# Fitting a nanobody to an alpha amylase inhibitor

A glycine, the only amino acid without a side chain, sits just after a proline on the surface of our target, an alpha amylase inhibitor from Amycolatopsis. Around it, strands and loops present charged, polar and aromatic groups. What should a binder place against such a surface?

The target sequence: MTTIWRWTAALAATLGAISLTTAAPAFAAETAKVAPAEAAPSCFSVRQWEDLKITGFRSYAEVKNNCSRAYRVRVIWKLDFDGSCKSVLPGTGFTEWRQGKMPSVDEIRLC

The starting binder, a nanobody of 118 residues: QVQLVESGGGLVQPGGSLRLSCAASGFTFNNYHMNWYRQVPGQGLEWVTSIYADGSTSYADSVKGRFTVSRDNPKSTVSLQMNSLKPEDTGVYYCMALDPWDTEPLHWGQGTQVTVSS

Here is the predicted structure of the unmutated complex.
Amino acid sequence: MTTIWRWTAALAATLGAISLTTAAPAFAAETAKVAPAEAAPSCFSVRQWEDLKITGFRSYAEVKNNCSRAYRVRVIWKLDFDGSCKSVLPGTGFTEWRQGKMPSVDEIRLC
Amino acid sequence: QVQLVESGGGLVQPGGSLRLSCAASGFTFNNYHMNWYRQVPGQGLEWVTSIYADGSTSYADSVKGRFTVSRDNPKSTVSLQMNSLKPEDTGVYYCMALDPWDTEPLHWGQGTQVTVSS
């Protein structure tokens, strides 16, 4: 119901009526897909650094997917909010930062 | 206007070599990750190699030791040296540029055909 319906749900909006079919949320409908609570494969790499900006220090994390397939991952930060779930193509990556010197990357987690 | 133009494809015998080139314009090339992907007949799009803005590289296992990616920042070009080519390397090779701060590709090239056949 969740992933394949990205383009089929657009087709199913034919009558504007929301079918509240009672596929019970706890057991079927789709409920939140359970993201695995496991670390990203070891072919992911992380580089961290700090830089002083006018607004104070920033802690940076650059994440690279050196694997041969795409993964959905988030950065888990110590002492700050975790990152959003991102789809990362093979051979690509992203950078995010947190305010201050104290935040640091705990792990890259599958989601 | 952003452009990526691949060149250097062609027909080559197994065991031969080709050098692909990707010419970039319309963006600050030095700050971008550059990537090679290929469309293999009967399969989806496959990652081949990346060269990051900092010059570091990564390779798919199927091409390690045979392919070498490089970038020439003054010329805004990325090159792919392909040695010891195999029939399974046949496909359309695409160059792709990615801003390190975005999660979506800036642009894809139009592709260049590589055919490895006797």

Every structure and binding change here is computed, and none is measured. Residues are numbered sequentially along each chain, without an antibody numbering scheme.

In the starting model, the binder's framework residues Y37 and W47 meet the target around P90. The second binding loop, CDR2, faces target K64, N66 and that glycine, G91. From the third loop, CDR3, L98 rests on target T92, while W101 lies against target Y60, T95 and W97. Each step alters the baseline, meaning the best design so far, and is compared with it.

## Step 1: S56Y+W101N

Binder S56 hydrogen-bonds to target K64, and binder W101 covers target Y60, T95 and W97. Is predicted binding preserved, improved or reduced following S56Y+W101N?

It is reduced, and the baseline stays. The model cannot place the variant reliably. Trading a broad indole ring for a small amide plausibly sacrifices packing, but the tyrosine arrives at the same time, so the blame cannot be assigned.

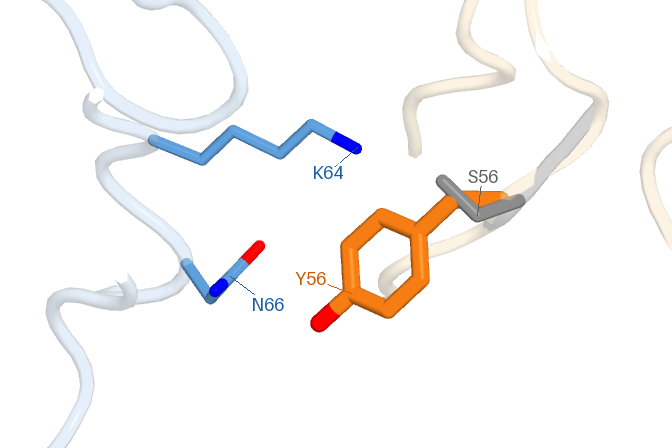
S56Y laid onto the earlier pose near target K64 and N66, with the old side chain gray, the new one orange and target residues blue. Here and below, any dashes link polar atoms that lie close in one sampled model; the text counts only contacts that most of the models share.

## Step 2: Y52L

Binder Y52 lies against target K64 and G91, and hydrogen-bonds to N66 and the G91 backbone. Is the Y52L variant expected to retain less affinity than the baseline?

Yes, it is predicted to retain less, and it is set aside. No dependable pose emerges. Leucine has neither a flat ring nor a polar group, so it probably gives up tyrosine's interactions with little in return.

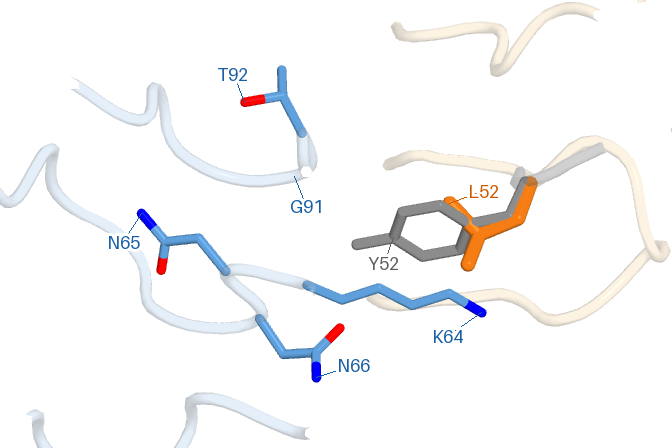
Y52L laid onto the earlier pose, with target K64, N65, N66, G91 and T92.

## Step 3: Y52W

The same tyrosine, beside target K64, N66 and G91, now becomes tryptophan. Suppose we need a binder at least as good as the baseline. Does Y52W clear that bar?

Yes, the prediction has it surpassing the bar, and Y52W joins the baseline. W52 keeps a hydrogen bond to target N66 and spreads across K64, N65, G91 and T92. The pose shifts: binder N35 takes over from S50 in contacting target G91, and binder S56 loses its bond to target K64. The wider ring likely helps by covering more surface while still offering a polar group.

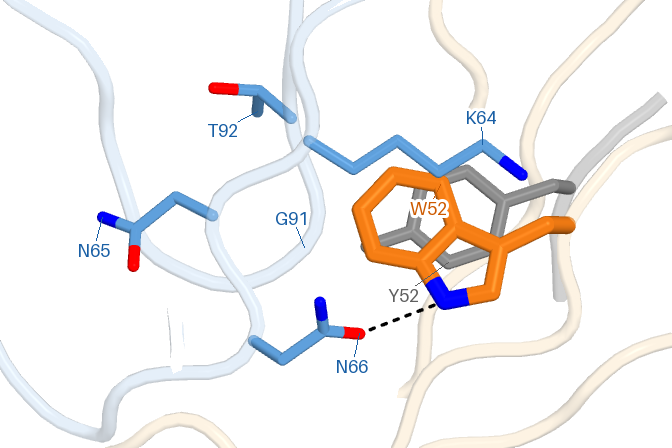
Y52W beside target K64, N65, N66, G91 and T92.

## Step 4: S50L

Binder S50 now only grazes target G91. In the model, does S50L tighten or loosen the complex?

It loosens the modelled complex greatly, so serine stays. There is no trustworthy pose to inspect. A glycine lets a partner approach closely, and the likely trouble is that leucine needs more room than this approach leaves.

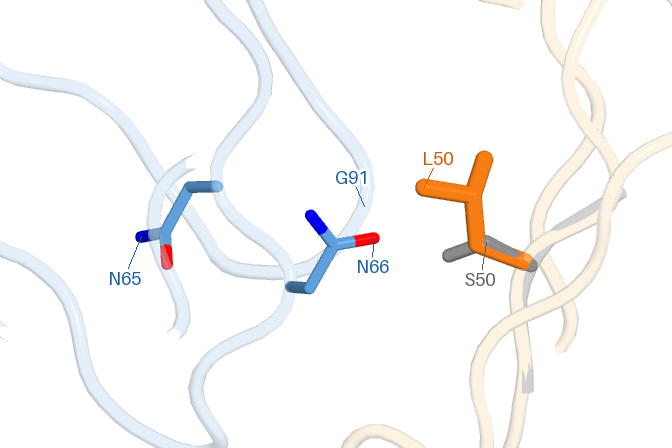
S50L laid onto the earlier pose near target N65, N66 and G91.

## Step 5: S56G

Binder S56 has just a glancing contact with target K64. Would you class S56G as affinity-enhancing, affinity-reducing or neutral?

It is about neutral in the prediction, and the baseline is unchanged. Glycine makes no lasting target contact. With its hydrogen bond already gone since step 3, the serine apparently has little left to contribute.

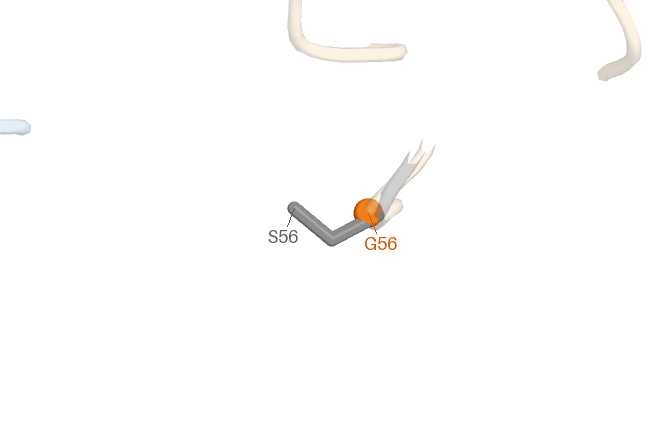
S56G, with the old binder laid onto the new pose and no target residue close enough to draw.

## Step 6: W52L+L98S

Binder W52 covers target K64, N65, G91 and T92 and bonds to N66, while binder L98 rests on target T92 and G93. Does W52L+L98S preserve, improve or reduce binding?

Predicted binding is sharply reduced, and neither substitution is kept. The model finds no convincing arrangement. Leucine has already fared poorly at 52, and serine at 98 may remove useful nonpolar contact too, though their shares cannot be separated.

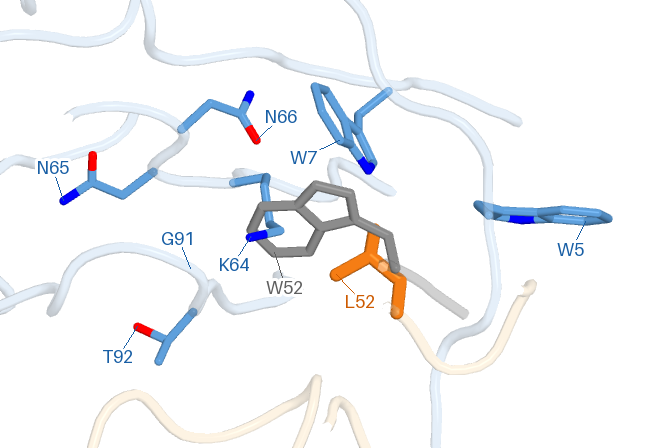
W52L with target residues including K64, N65, N66, G91 and T92.

## Step 7: T103V

In CDR3, T103 leans on target F94. T103V exchanges its hydroxyl for a methyl group. Does this variant retain less affinity than the baseline?

No, its computed affinity is about the same, and threonine stays. Valine has no steady contact with the target, which suggests that this particular touch on F94 is worth little.

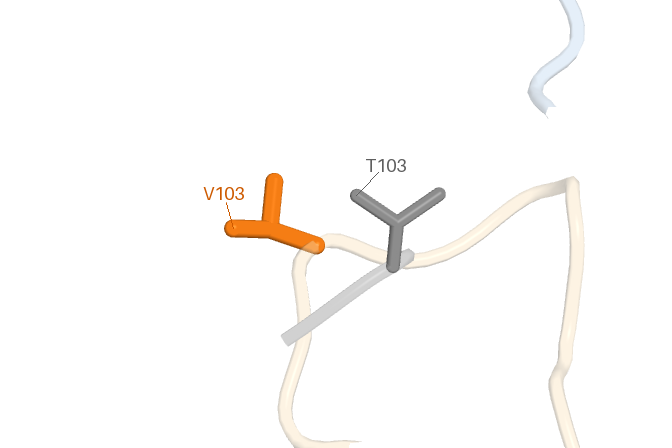
T103V, with the old binder laid onto the new pose and no target residue within drawing range.

## Step 8: L106S

Binder L106, also in CDR3, brushes target L89 and T92. If we require binding at least as good as the baseline's, does L106S qualify?

Yes, it roughly matches the baseline in the model, though it is not carried forward. Serine makes no persistent contact, while binder P105 settles against target L89. Either the leucine matters little or its neighbor makes up the difference.

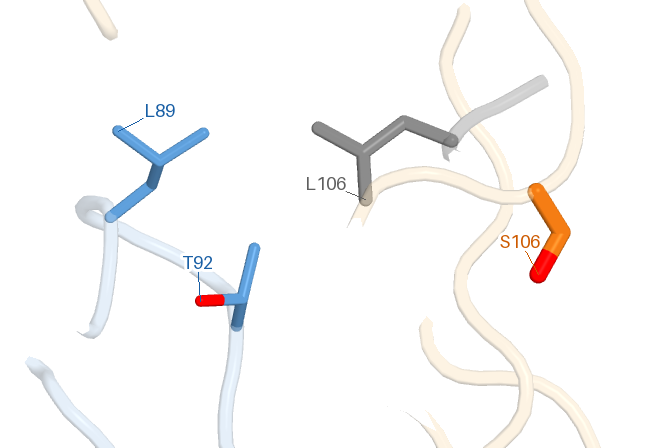
L106S beside target L89 and T92.

## Step 9: H33K

H33, in the binder's first loop, CDR1, hydrogen-bonds to target E62. Does H33K tighten or loosen the modelled complex?

It loosens it severely in the prediction, and histidine stays. No reliable pose results. Lysine near glutamate sounds attractive, but opposite charges still need suitable geometry. The compact histidine ring may fit where a long, charged chain cannot.

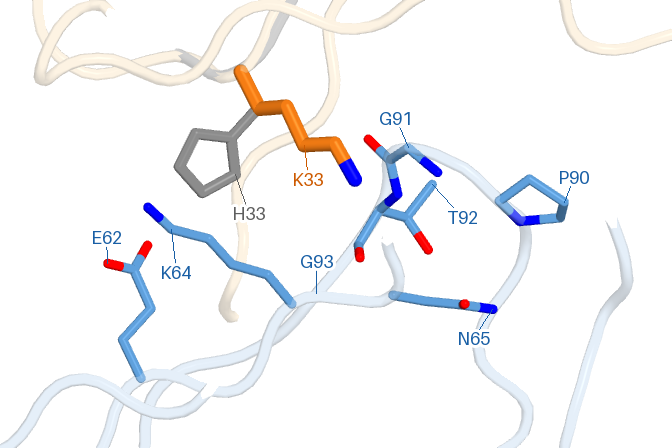
H33K laid onto the earlier pose, with target residues including E62, K64 and G91.

## Step 10: L98Y

Binder L98 sits against target T92 and G93. Where does L98Y belong: affinity-enhancing, affinity-reducing or neutral?

It is predicted to be affinity-reducing, and is dropped. Tyrosine still touches target T92 and adds a hydrogen bond to the G93 backbone, and binder W47 gains contact with target N66. However, binder W52 loses its packing against target N65 and T92, and binder T103 leaves target F94. The larger ring seems to buy one bond at the expense of the surrounding fit.

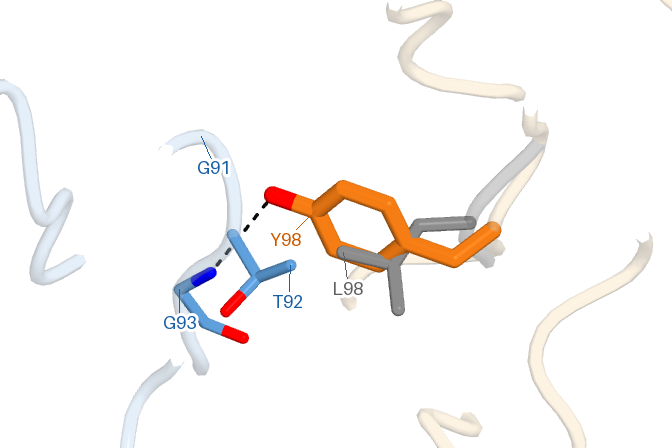
L98Y near target G91, T92 and G93, with the old binder laid onto the new pose.

## Step 11: S50R

Return to binder S50 and its faint contact with target G91. Following S50R, is binding preserved, improved or reduced?

It is greatly reduced in the computation, and the baseline stands. The variant cannot be positioned with confidence. Arginine and leucine differ in chemistry but are both much larger than serine, which points to crowding as the shared problem.

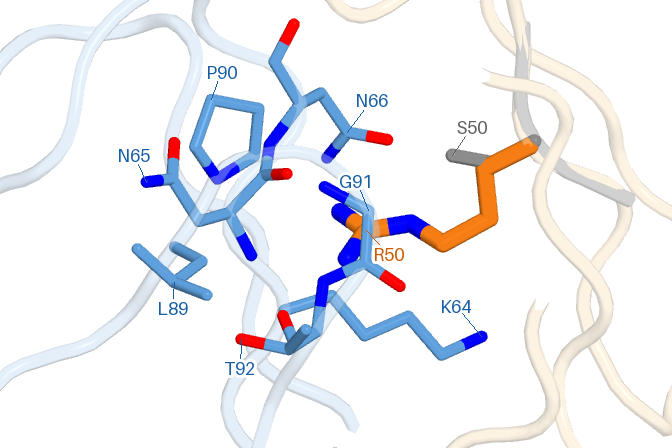
S50R laid onto the earlier pose, with target residues including N66, P90 and G91.

## Step 12: S50R+L98V

Now the substitution of binder S50, beside target G91, comes with a shortening of binder L98, which touches target T92 and G93. Does S50R+L98V retain less affinity than the baseline?

Yes, far less by prediction, and the pair is discarded. Again no credible pose appears. S50R alone produces a loss of this kind, so we learn little about the valine.

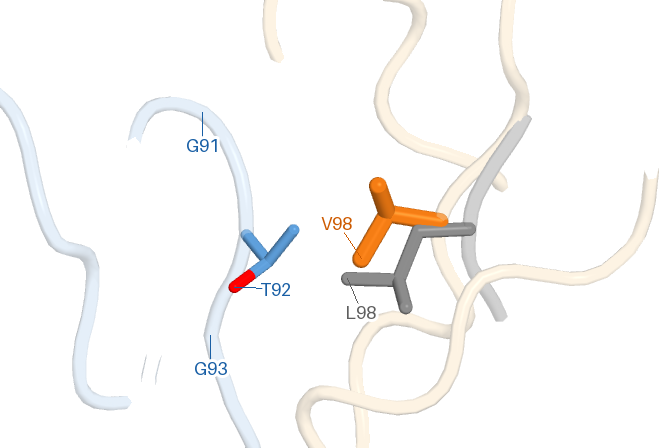
L98V laid onto the earlier pose near target G91, T92 and G93.

## Step 13: L98V

Here binder L98, on target T92 and G93, changes alone. We need something no worse than the baseline. Does L98V meet that standard?

Yes, and the model has it exceeding the standard, so L98V joins Y52W in the baseline. The pose shifts, and valine rests on target T92 only. Contacts alone do not explain the gain, but together with the tyrosine result it suggests that a compact side chain lets the surfaces settle better. Notice how step 12 hides a useful substitution behind a harmful one.

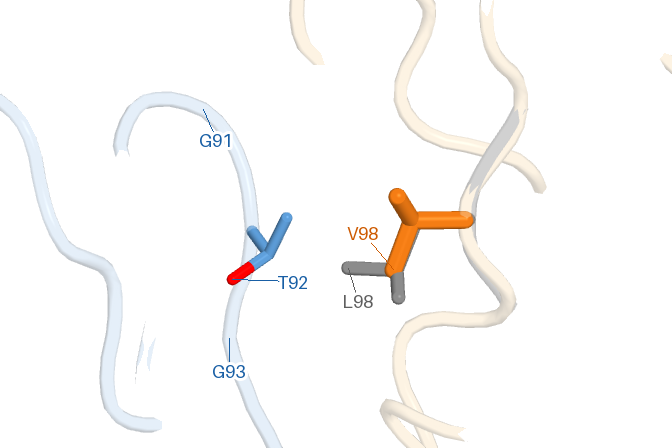
L98V near target G91, T92 and G93, with the old binder laid onto the new pose.

## Step 14: N35W

Binder N35, in CDR1, nestles against target G91 and hydrogen-bonds to its backbone. Is the modelled complex tighter or looser with N35W?

It is predicted to be much looser, and asparagine stays. The model settles on no clear pose. Tryptophan probably both breaks the backbone bond and overfills the space facing the glycine.

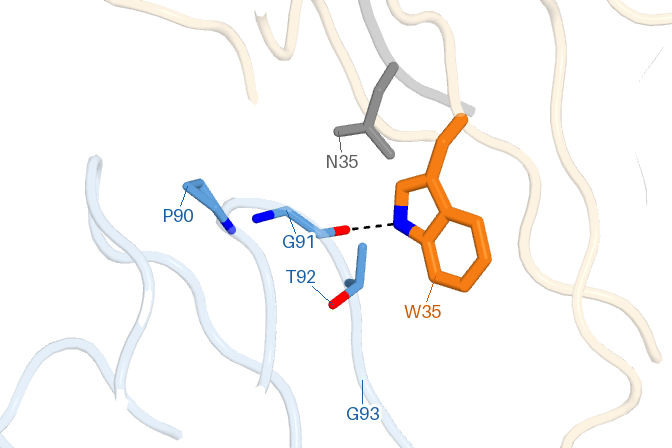
N35W with target P90, G91, T92 and G93.

## Step 15: S58G

Binder S58, in CDR2, hydrogen-bonds to target N66. Should we call S58G affinity-enhancing, affinity-reducing or neutral?

The computed effect is about neutral, so serine remains. Glycine holds no steady contact, and the pose shifts. The salt bridge from binder D54 to target K64 goes, as do a bond from binder P100 to target T95 and the contact of binder T103 with target F94. In exchange, binder M96 and L106 reach target T92, and P100 meets F94. These gains may offset the losses.

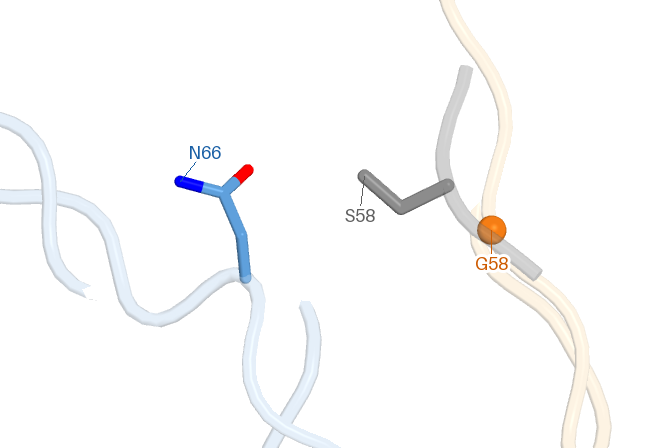
S58G beside target N66.

## Step 16: W52D

Binder W52 now spans target K64, N65, N66, G91 and T92, with a hydrogen bond to N66. Is binding preserved, improved or reduced after W52D?

It is roughly preserved in the prediction, and the baseline keeps tryptophan. In a shifted pose, D52 forms a salt bridge with target K64, while binder D54 loses its own. Binder H33 gains contact with K64, and binder W101 with target W49. Position 52 thus seems to allow either a broad ring with a polar group or a complementary charge, and leucine offers neither.

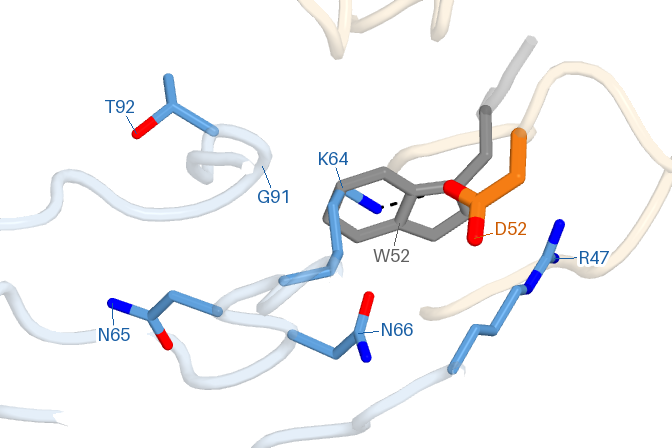
W52D with target R47, K64, N65, N66, G91 and T92.

## Step 17: N35Y+S50W

Binder N35 bonds to the backbone of target G91, which binder S50 lightly touches. Does N35Y+S50W hold less affinity than the baseline?

Yes, its expected affinity is far lower, and neither substitution survives. No pose can be trusted. We cannot separate the two effects, but the result agrees with the earlier signs of crowding at both positions.

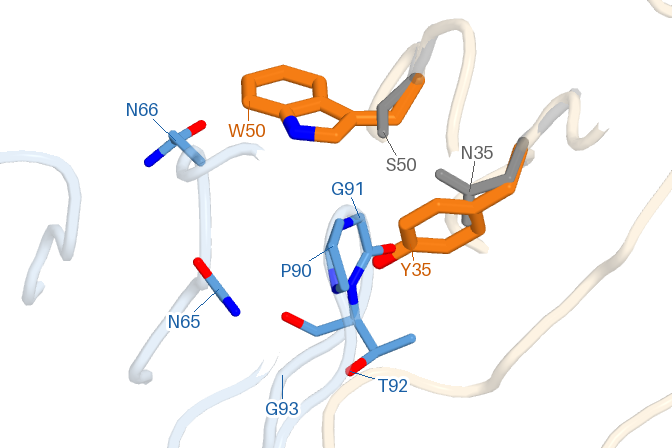
N35Y+S50W laid onto the earlier pose, with target residues including N66, P90, G91 and T92.

## Step 18: N30G+P100T

Binder N30, in CDR1, has no stable target contact. In CDR3, the backbone of P100 hydrogen-bonds to both the backbone and the side chain of target T95. How does N30G+P100T look for binding?

Very promising: predicted binding improves greatly, and both substitutions enter the baseline. G30 makes no steady contact either, and T100 keeps only the bond to the T95 side chain. Binder W101 gains packing against target W97, and binder T103 forms a backbone-to-backbone bond with target G93. Removing proline's constraint may let CDR3 lie better along the target strand, but neither substitution is tested alone, so the credit belongs to the pair.

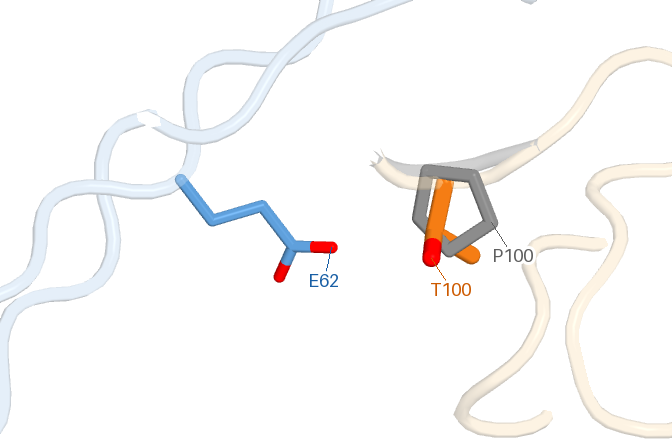
P100T with target E62.

## What this target wants

The best design overall is N30G+Y52W+L98V+P100T. It is predicted to bind far better than the start, and its interface is modelled with confidence.

Its sequence: QVQLVESGGGLVQPGGSLRLSCAASGFTFGNYHMNWYRQVPGQGLEWVTSIWADGSTSYADSVKGRFTVSRDNPKSTVSLQMNSLKPEDTGVYYCMAVDTWDTEPLHWGQGTQVTVSS

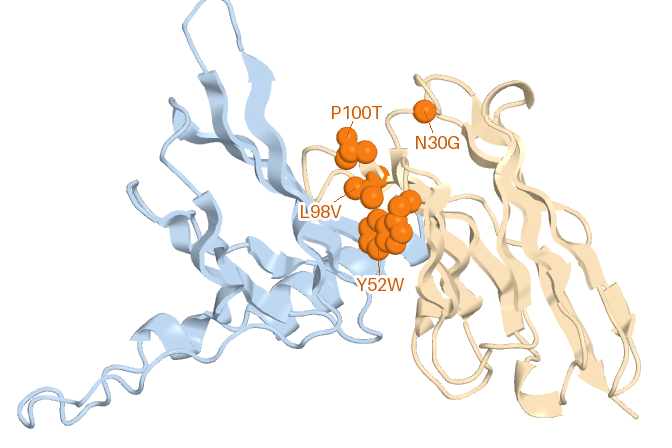
The whole final complex, with the target pale blue, the binder pale orange and the side chains that differ from the start as orange spheres.

Opposite target G91, the predictions favor small polar residues: binder N35 to bond with the exposed backbone, and S50 alongside it. Every variant with more bulk at either position fares far worse, as does lysine in place of binder H33. Nearby, binder Y37 and W47 hold the region around target P90, although neither is varied.

Against target K64 through N66, the predictions favor tryptophan at binder position 52, with aspartate a comparable alternative and leucine one to avoid. Binder D54 and S58 add polar contacts there. Single substitutions at binder positions 56, 58, 103 and 106 make little predicted difference.

Along target T92 through W97, the model prefers compact, nonpolar valine at binder position 98 to leucine or tyrosine. The best design makes hydrogen bonds through the backbone of binder residues 100, 101 and 103, and sets the W101 ring against target Y60, T95 and W97. Its T100 is supported only in combination with G30. Overall, the predictions favor a binder that puts large rings where there is surface to cover and stays small where the target's backbone comes close.